# Mutating a nanobody against a KEOPS complex Pcc1-like subunit

The target is the KEOPS complex Pcc1-like subunit from a Candidatus Bathyarchaeota archaeon.

Target sequence: MVILMVKAEAKITIPFNSSTTLRAVAKAISIDDKNQPSRKASVKTKVEKRTLKVTIKADDIPSLRATFNSHLRLILACMGVIENLKSLR

Starting nanobody, numbered sequentially along the chain: QVQLQESGGGLEQAGDSLRLSCAASGLTIRNYAMGWFRQAPGKEREFVAYIIWLVNATYYTNSVKGRFTISRDNAKNTVYLQMNSLKPEDTAVYYCARGRSNEFADREEDYDYWGQGTQVTVSS

Predicted structure:
Amino acid sequence: MVILMVKAEAKITIPFNSSTTLRAVAKAISIDDKNQPSRKASVKTKVEKRTLKVTIKADDIPSLRATFNSHLRLILACMGVIENLKSLR
Amino acid sequence: QVQLQESGGGLEQAGDSLRLSCAASGLTIRNYAMGWFRQAPGKEREFVAYIIWLVNATYYTNSVKGRFTISRDNAKNTVYLQMNSLKPEDTAVYYCARGRSNEFADREEDYDYWGQGTQVTVSS
Repeated sequence: MVILMVKAEAKITIPFNSSTTLRAVAKAISIDDKNQPSRKASVKTKVEKRTLKVTIKADDIPSLRATFNSHLRLILACMGVIENLKSLR
Repeated sequence: QVQLQESGGGLEQAGDSLRLSCAASGLTIRNYAMGWFRQAPGKEREFVAYIIWLVNATYYTNSVKGRFTISRDNAKNTVYLQMNSLKPEDTAVYYCARGRSNEFADREEDYDYWGQGTQVTVSS
């Protein structure tokens, strides 16, 4: 029996200095995943200590690239907004 | 002026380990993807690994997954490639590159600055 297909997989591991930022980013990722009724890839998110771990598996590289970029953009946007708010103080 | 400089290449035996370094000067690696590519004699340059700024987001080509680890030190403006369990097929010139952006960057066209390369030779 051949059950192994070569699938594309990427991991994002993000250490946070702030539990508040971690929770905001994790919540944003969770909401985004639920609001995508048709996805080309699967995403698994874990929080361990102050580290966010995101594993993305896809059927092919183009799907991996698209899903990776959308999640990364969301994560960096959340972190960038928080940093900008701090600098305005 | 603007420079990426690889170092740490050499002659190794199969099964050995080697760490490559890529120091950036005249440009920052902050806010950019950084990657390693390699080119074996007579072959096209191929993607090896990349890492994203601010986060430890990494991606590896299948042939090196579990053996190679990319990392970065933003304070030293340097990227590393730890190469374990080396095989003869890892023999190549290794190039460091900086991405055009801080996004998924598995293709040469995703990168706009390149190092000169460092030779890694693995004998059986």

All structures and binding effects described here come from prediction rather than measurement.

## Trial 1: F104→I + D110→E

The CDR3 mutations F104→I + D110→E ranked lower than the starting design. They replaced an aromatic ring with a branched aliphatic group and lengthened an acidic side chain. Neither design could be placed reliably on the target, so contacts offered no explanation, and the starting design was kept.

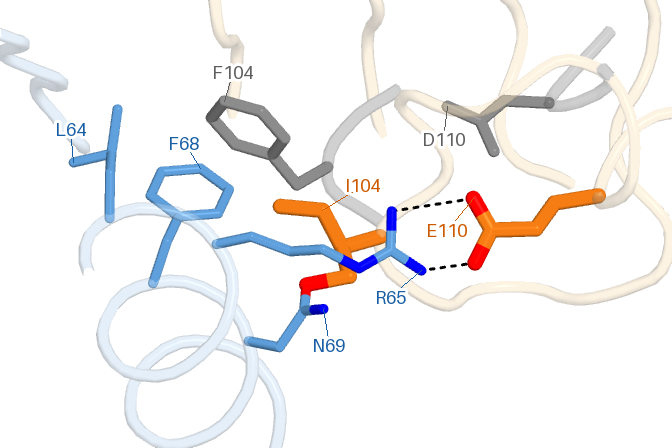
F104→I + D110→E near target L64, R65, F68 and N69, with old side chains gray, new ones orange and target residues blue. In every panel, a dashed line is a polar contact in that particular model; a bond that most other predictions lack is treated as absent in the text.

## Trial 2: E103→H + F104→Y

For E103→H + F104→Y, also in CDR3, the predicted effect was negative. The pair removed a negative charge and added a hydroxyl to the neighboring ring. The binding mode remained uncertain, and both mutations were discarded.

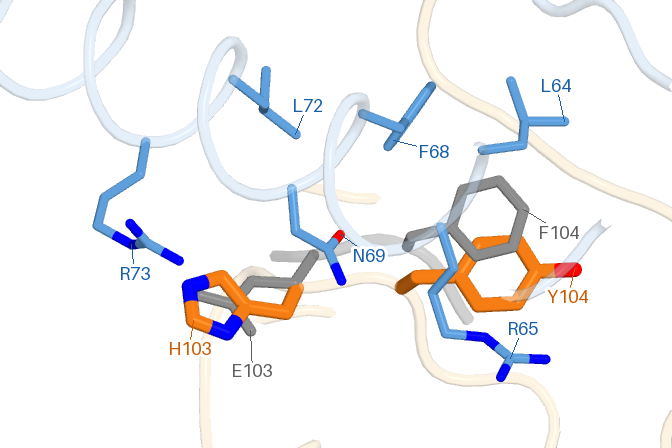
E103→H + F104→Y with target L64, R65, F68, N69, L72 and R73.

## Trial 3: I52→V + V55→I

In CDR2, I52→V + V55→I was computed to be favorable and became the best design so far. A well-defined complex now emerged. Binder V52 lay against target F68, while binder I55 reached target I14 on a strand and L72 and L76 on the helical face. Shortening one hydrophobic side chain and lengthening the other may have matched the loop to this nonpolar surface, although their contributions could not be separated.

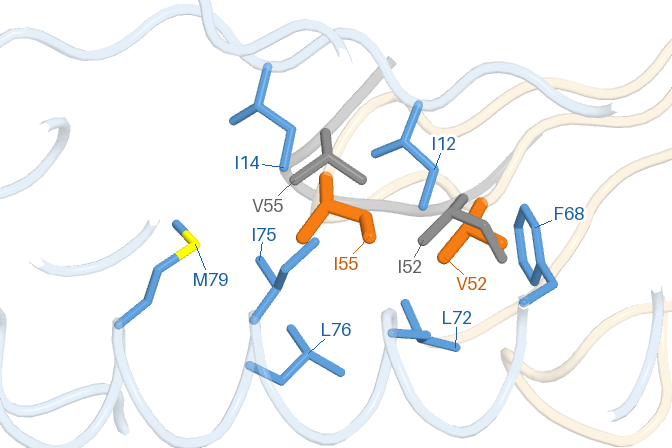
I52→V + V55→I with target I12, I14, F68, L72, I75, L76 and M79.

## Trial 4: A57→V + Y59→H

The CDR2 pair A57→V + Y59→H ranked far worse than the best design so far and was dropped. Binder A57 had rested against target I12 and F68, and binder Y59 against target E9, A10 and L64. The variant had no reliable placement. Valine may have crowded a tight space, or the smaller, more polar histidine may have covered the target less well than tyrosine.

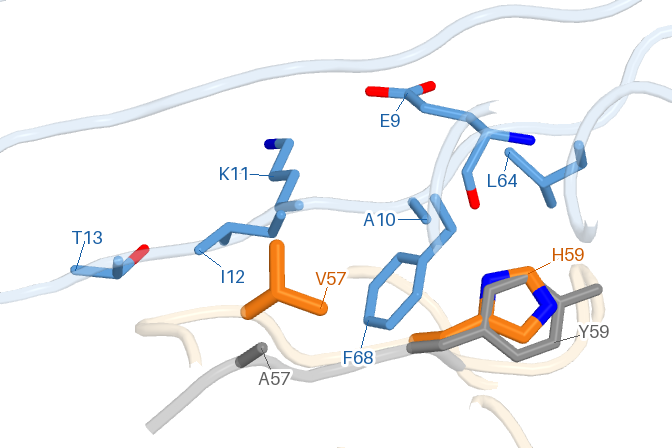
A57→V + Y59→H, overlaid on the earlier design's pose, with target E9 through T13, L64 and F68.

## Trial 5: D110→E

On its own, D110→E in CDR3 ranked higher and was carried forward. Both aspartate and glutamate formed a salt bridge with target R65, so the contacts did not explain the gain. The extra methylene may have eased the geometry of the charge pair. The same mutation had been part of the lower-ranked variant in trial 1, but with another partner and before the CDR2 changes.

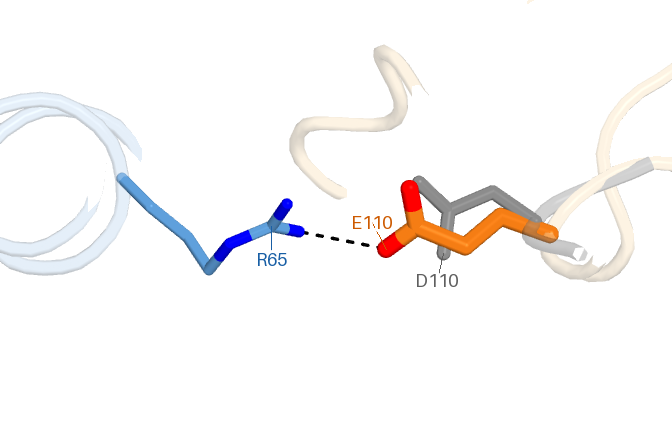
D110→E beside target R65.

## Trial 6: Y59→F + F104→D

Combining Y59→F in CDR2 with F104→D in CDR3 had a strongly negative predicted effect, and neither was kept. Binder F104 had nestled against target L64, R65 and F68, with backbone hydrogen bonds involving R65 and N69. After the change, the model could no longer position the nanobody with confidence. Putting a carboxylate against a largely nonpolar patch was a plausible cause, but losing the hydroxyl of binder Y59, which lay by target E9, A10 and L64, could also have mattered.

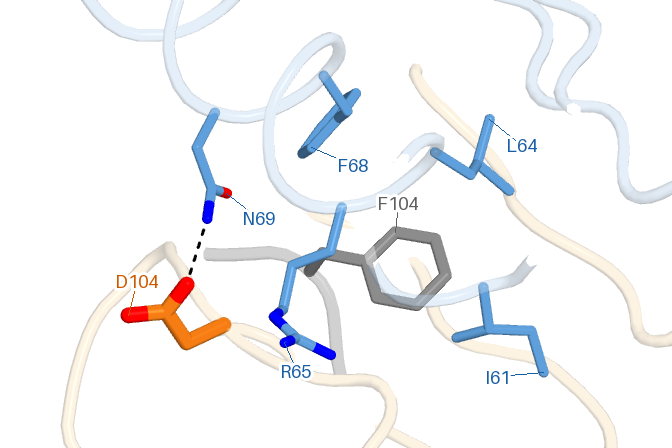
F104→D with target I61, L64, R65, F68 and N69.

## Trial 7: V52→K + N102→T

V52→K in CDR2 + N102→T in CDR3 ranked far lower and was set aside. Binder V52 had contacted target F68, whereas binder N102 had only grazed target L72 and L76. No dependable complex was predicted for the variant. A long, charged lysine would be costly to bury where valine had fitted, though the threonine could not be cleared of a role.

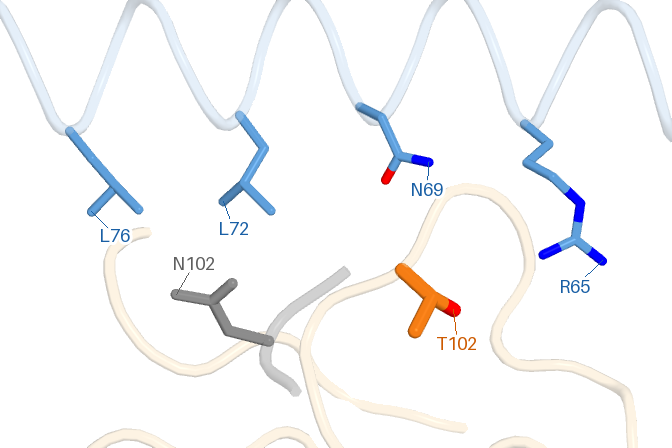
N102→T, overlaid on the earlier design's pose, with target R65, N69, L72 and L76.

## Trial 8: Y50→M + L54→I

The CDR2 mutations Y50→M + L54→I were computed to be strongly favorable, giving a new best design so far. Binder Y50 had leaned on target F68, which methionine touched only lightly. Binder L54 had made no consistent contact, but isoleucine reached target L76.

Neighboring residues gained contacts too: binder I55 met target I12, and binder N56 formed a main-chain hydrogen bond with the backbone of target T13. Together, the mutations may have let CDR2 settle closer to the target strand. A lighter contact at one position could thus accompany a better predicted fit for the whole loop.

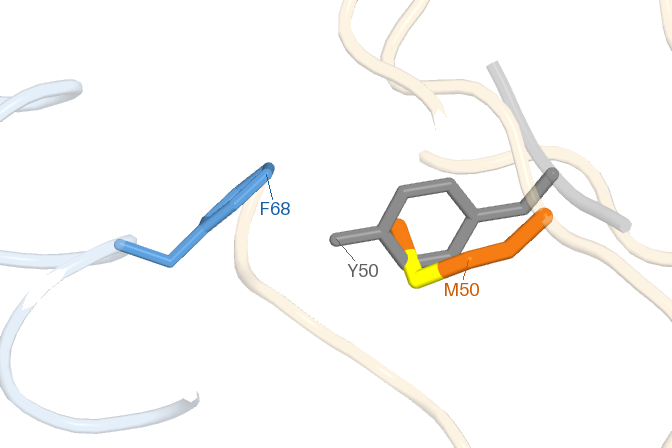
Y50→M beside target F68.

## Trial 9: N56→G + D106→I

N56→G in CDR2 + D106→I in CDR3 ranked worse and was not retained. Binder N56 had hydrogen-bonded to the backbone of target T13, whereas glycine only brushed K11, I12 and T13. Binder D106 had formed a salt bridge with target R65, and the uncharged isoleucine made just glancing contact with I61 and R65. A new hydrogen bond from binder T58 to the backbone of target K11 apparently did not offset these losses.

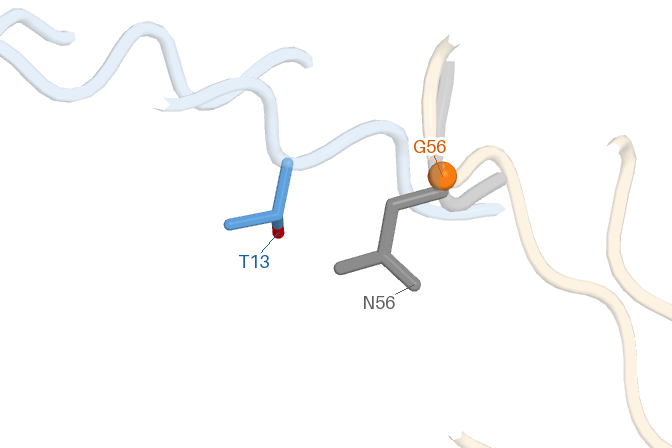
N56→G beside target T13.

## Trial 10: R30→S + N31→D

The CDR1 pair R30→S + N31→D left the ranking essentially unchanged and was not adopted. Neither position engaged the target consistently before or after mutation, which probably explained why making the loop more negative mattered so little.

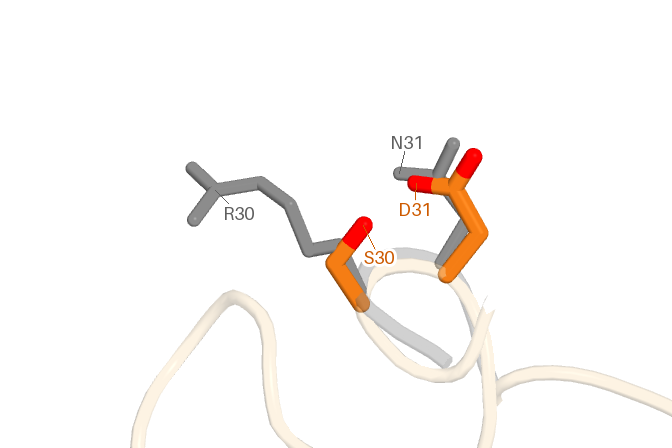
R30→S + N31→D, with no target residue near enough to be drawn.

## Trial 11: N31→D + A57→G

For N31→D in CDR1 + A57→G in CDR2, the predicted effect was about neutral, so the best design so far stood. Binder position 31 again stayed clear of the target. Without the methyl group of A57, glycine only skimmed target K11, I12 and F68, while binder M50 and I55 both settled against F68. The backbone-to-backbone hydrogen bond with target T13 shifted from binder N56 to I55. These gains and losses may have roughly cancelled.

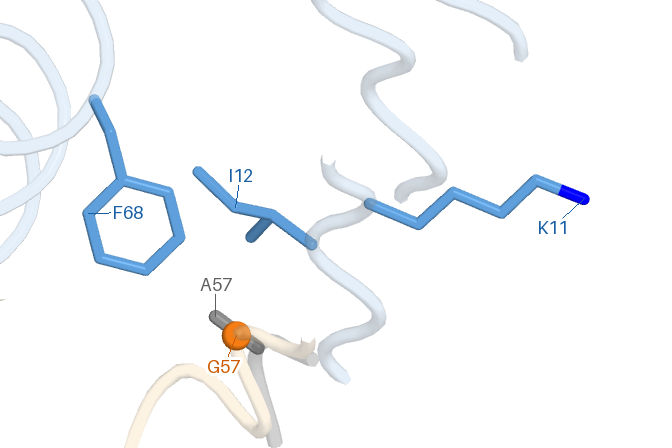
A57→G with target K11, I12 and F68.

## Trial 12: N56→G

Alone, N56→G in CDR2 was computed to be unfavorable and was discarded. As in trial 9, the hydrogen bonds to the backbone of target T13 gave way to faint contact with K11, I12 and T13. This mutation was therefore enough to lower the ranking without D106→I. Glycine has no side-chain amide, and its flexibility may also have loosened the main-chain pairing with the strand.

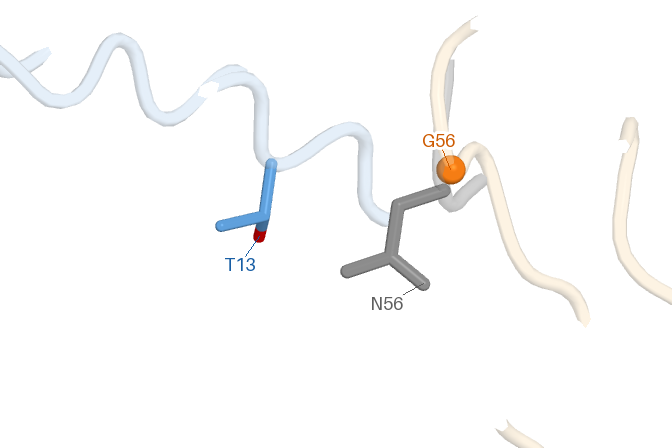
N56→G next to target T13.

## Trial 13: W53→V + A57→G

W53→V + A57→G, both in CDR2, ranked better and became the best design so far. Neither tryptophan nor valine at binder position 53 made a lasting target contact. As in trial 11, G57 traded alanine's contacts with target I12 and F68 for a lighter touch, and binder M50 and I55 closed against F68. This time, binder N56 kept its backbone pairing with target T13. Removing the bulky tryptophan may have helped the loop accommodate both interactions, but W53→V was never tested alone.

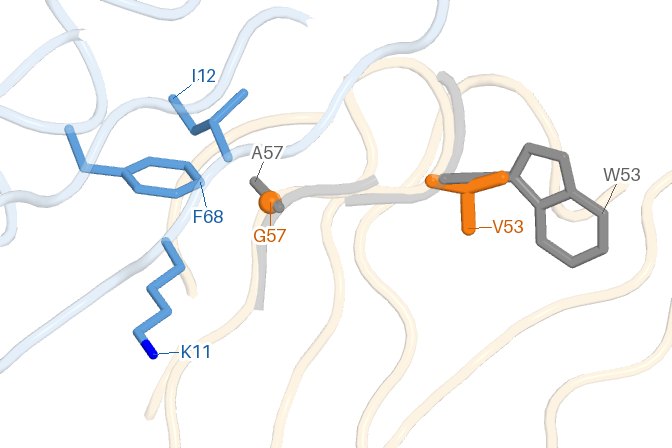
W53→V + A57→G with target K11, I12 and F68.

## Trial 14: N56→V + T58→V

The predicted effect of N56→V + T58→V in CDR2 was strongly negative, and the pair was dropped. Binder N56 and T58 had paired backbone to backbone with target T13 and K11, respectively, and the variant lacked a trustworthy binding mode. Valine can make main-chain hydrogen bonds, but its side chain offers no polar group. Losing the asparagine's interactions may have contributed, as with N56→G, although the effect of T58→V remained unresolved.

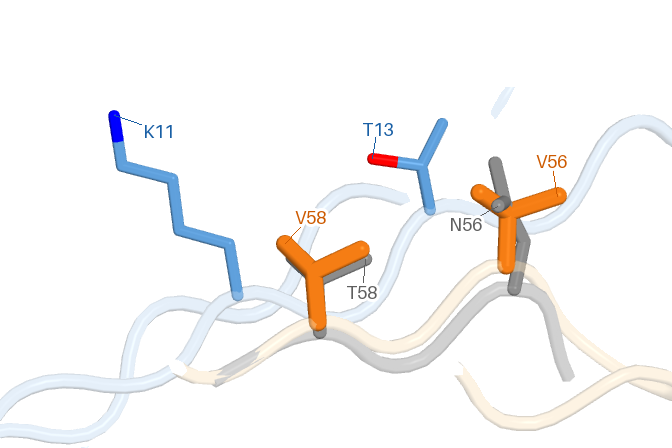
N56→V + T58→V with target K11 and T13.

## Trial 15: G57→P + F104→W

G57→P in CDR2 + F104→W in CDR3 ranked far lower and was not carried forward. Proline made fuller contact with target I12 and F68 than glycine had. Tryptophan preserved phenylalanine's contacts with target L64, R65 and F68 and its backbone hydrogen bond to N69.

Elsewhere, binder V52 gained target L72, and binder I55 gained M79 but lost I12 and F68. Binder N56 also lost its backbone pairing with target T13. The rigid proline, the larger ring of tryptophan or both may have displaced CDR2 from the strand.

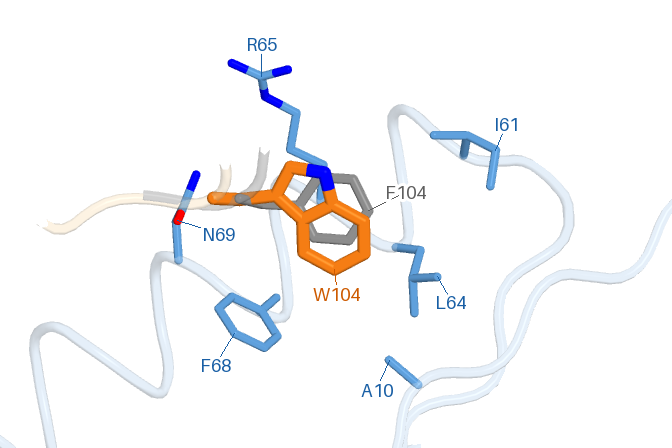
F104→W with target A10, I61, L64, R65, F68 and N69.

## Trial 16: G57→N + D106→I

G57→N in CDR2 + D106→I in CDR3 was computed to be strongly unfavorable, and the best design so far was kept. The variant's position on the target was uncertain. Asparagine put a larger, polar group where glycine had sat lightly by target K11, I12 and F68, while isoleucine could not reproduce the salt bridge from binder D106 to target R65. Crowding, charge loss or both could have been responsible.

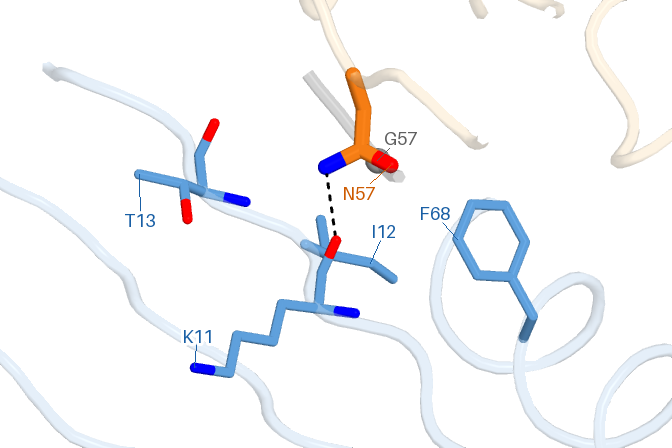
G57→N with target K11, I12, T13 and F68.

## Trial 17: T58→R

With T58→R in CDR2, the design ranked about the same, and threonine was retained. Arginine preserved the backbone pairing with target K11 and added a hydrogen bond to T13, without a clear predicted benefit. The position evidently had room for a long polar side chain, suggesting that its main contribution came through the backbone.

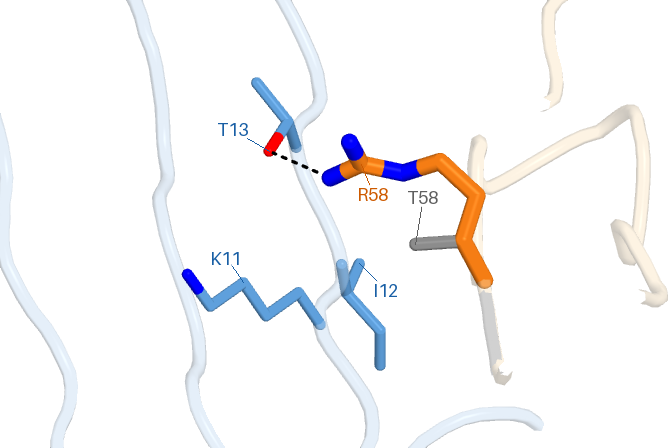
T58→R with target K11, I12 and T13.

## Trial 18: T58→M + F104→E

T58→M in CDR2 + F104→E in CDR3 ranked far worse and was discarded. No reliable complex remained to show binder position 58 pairing with target K11, or position 104 covering target L64, R65 and F68. As in trial 6, an acid had replaced the aromatic ring, a likely mismatch for this patch. Methionine could also have contributed, since tolerance of arginine at position 58 did not establish tolerance of a nonpolar residue.

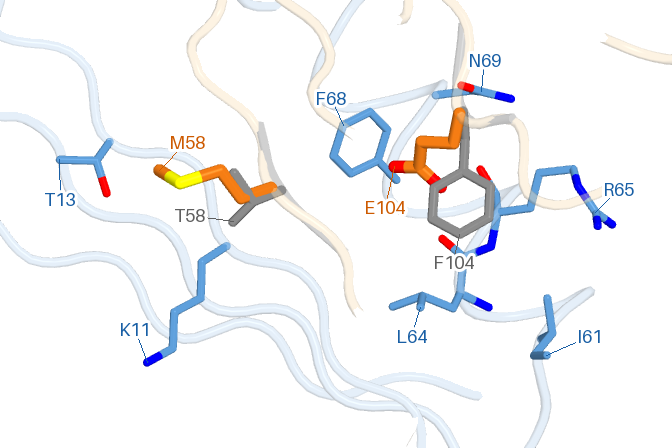
T58→M + F104→E, overlaid on the earlier design's pose, with target K11, T13, I61, L64, R65, F68 and N69.

## The final design and what the target favors

The best design overall came from trial 13 and carried Y50→M + I52→V + W53→V + L54→I + V55→I + A57→G + D110→E. It ranked far higher than the start and had a confidently predicted interface.

Final sequence: QVQLQESGGGLEQAGDSLRLSCAASGLTIRNYAMGWFRQAPGKEREFVAMIVVIINGTYYTNSVKGRFTISRDNAKNTVYLQMNSLKPEDTAVYYCARGRSNEFADREEEYDYWGQGTQVTVSS

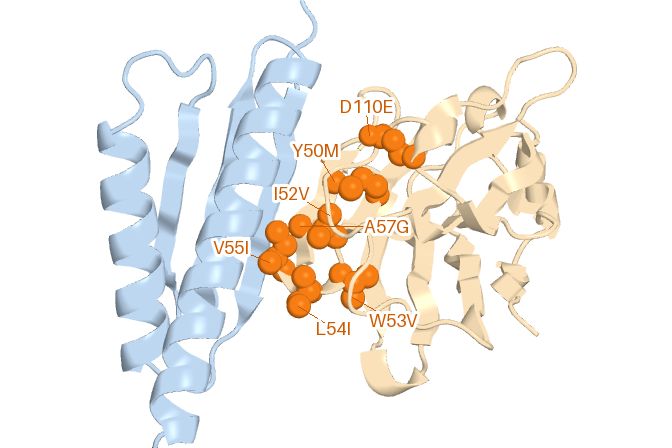
The whole final complex, with the target pale blue, the binder pale orange and side chains that differ from the start as orange spheres.

The predictions favored hydrophobic side chains of moderate size around target F68. Binder M50 and V52 met that ring, I54 met target L76, and I55 spanned target I12, I14, F68 and L72. Aromatic residues covered the adjoining surface, with binder Y59 against target L64 and binder F104 against L64, R65 and F68. Every replacement of F104 ranked lower, though each came with a second mutation.

Along the target strand, the predictions favored backbone pairing from binder N56 to target T13 and from binder position 58 to target K11. Asparagine was preferred to glycine at 56, while threonine or arginine served at 58. Between them, position 57 appeared to need glycine or alanine.

Polar contacts completed the modelled interface. Binder E103 lay against target N69 and formed a salt bridge with R73, and binder D106 paired with target R65, which also had the like-charged binder R107 nearby. Glutamate was favored at binder position 110, although its salt bridge was not among the final design's contacts. In the framework, binder K65 paired with target E9, and binder N62 hydrogen-bonded to the backbone of target K7.

Allowing for the ambiguity of paired mutations, the predictions argued against charge at binder positions 52 and 104, anything larger than alanine at 57, loss of the acid at 106, and changes that loosened CDR2 from the target strand.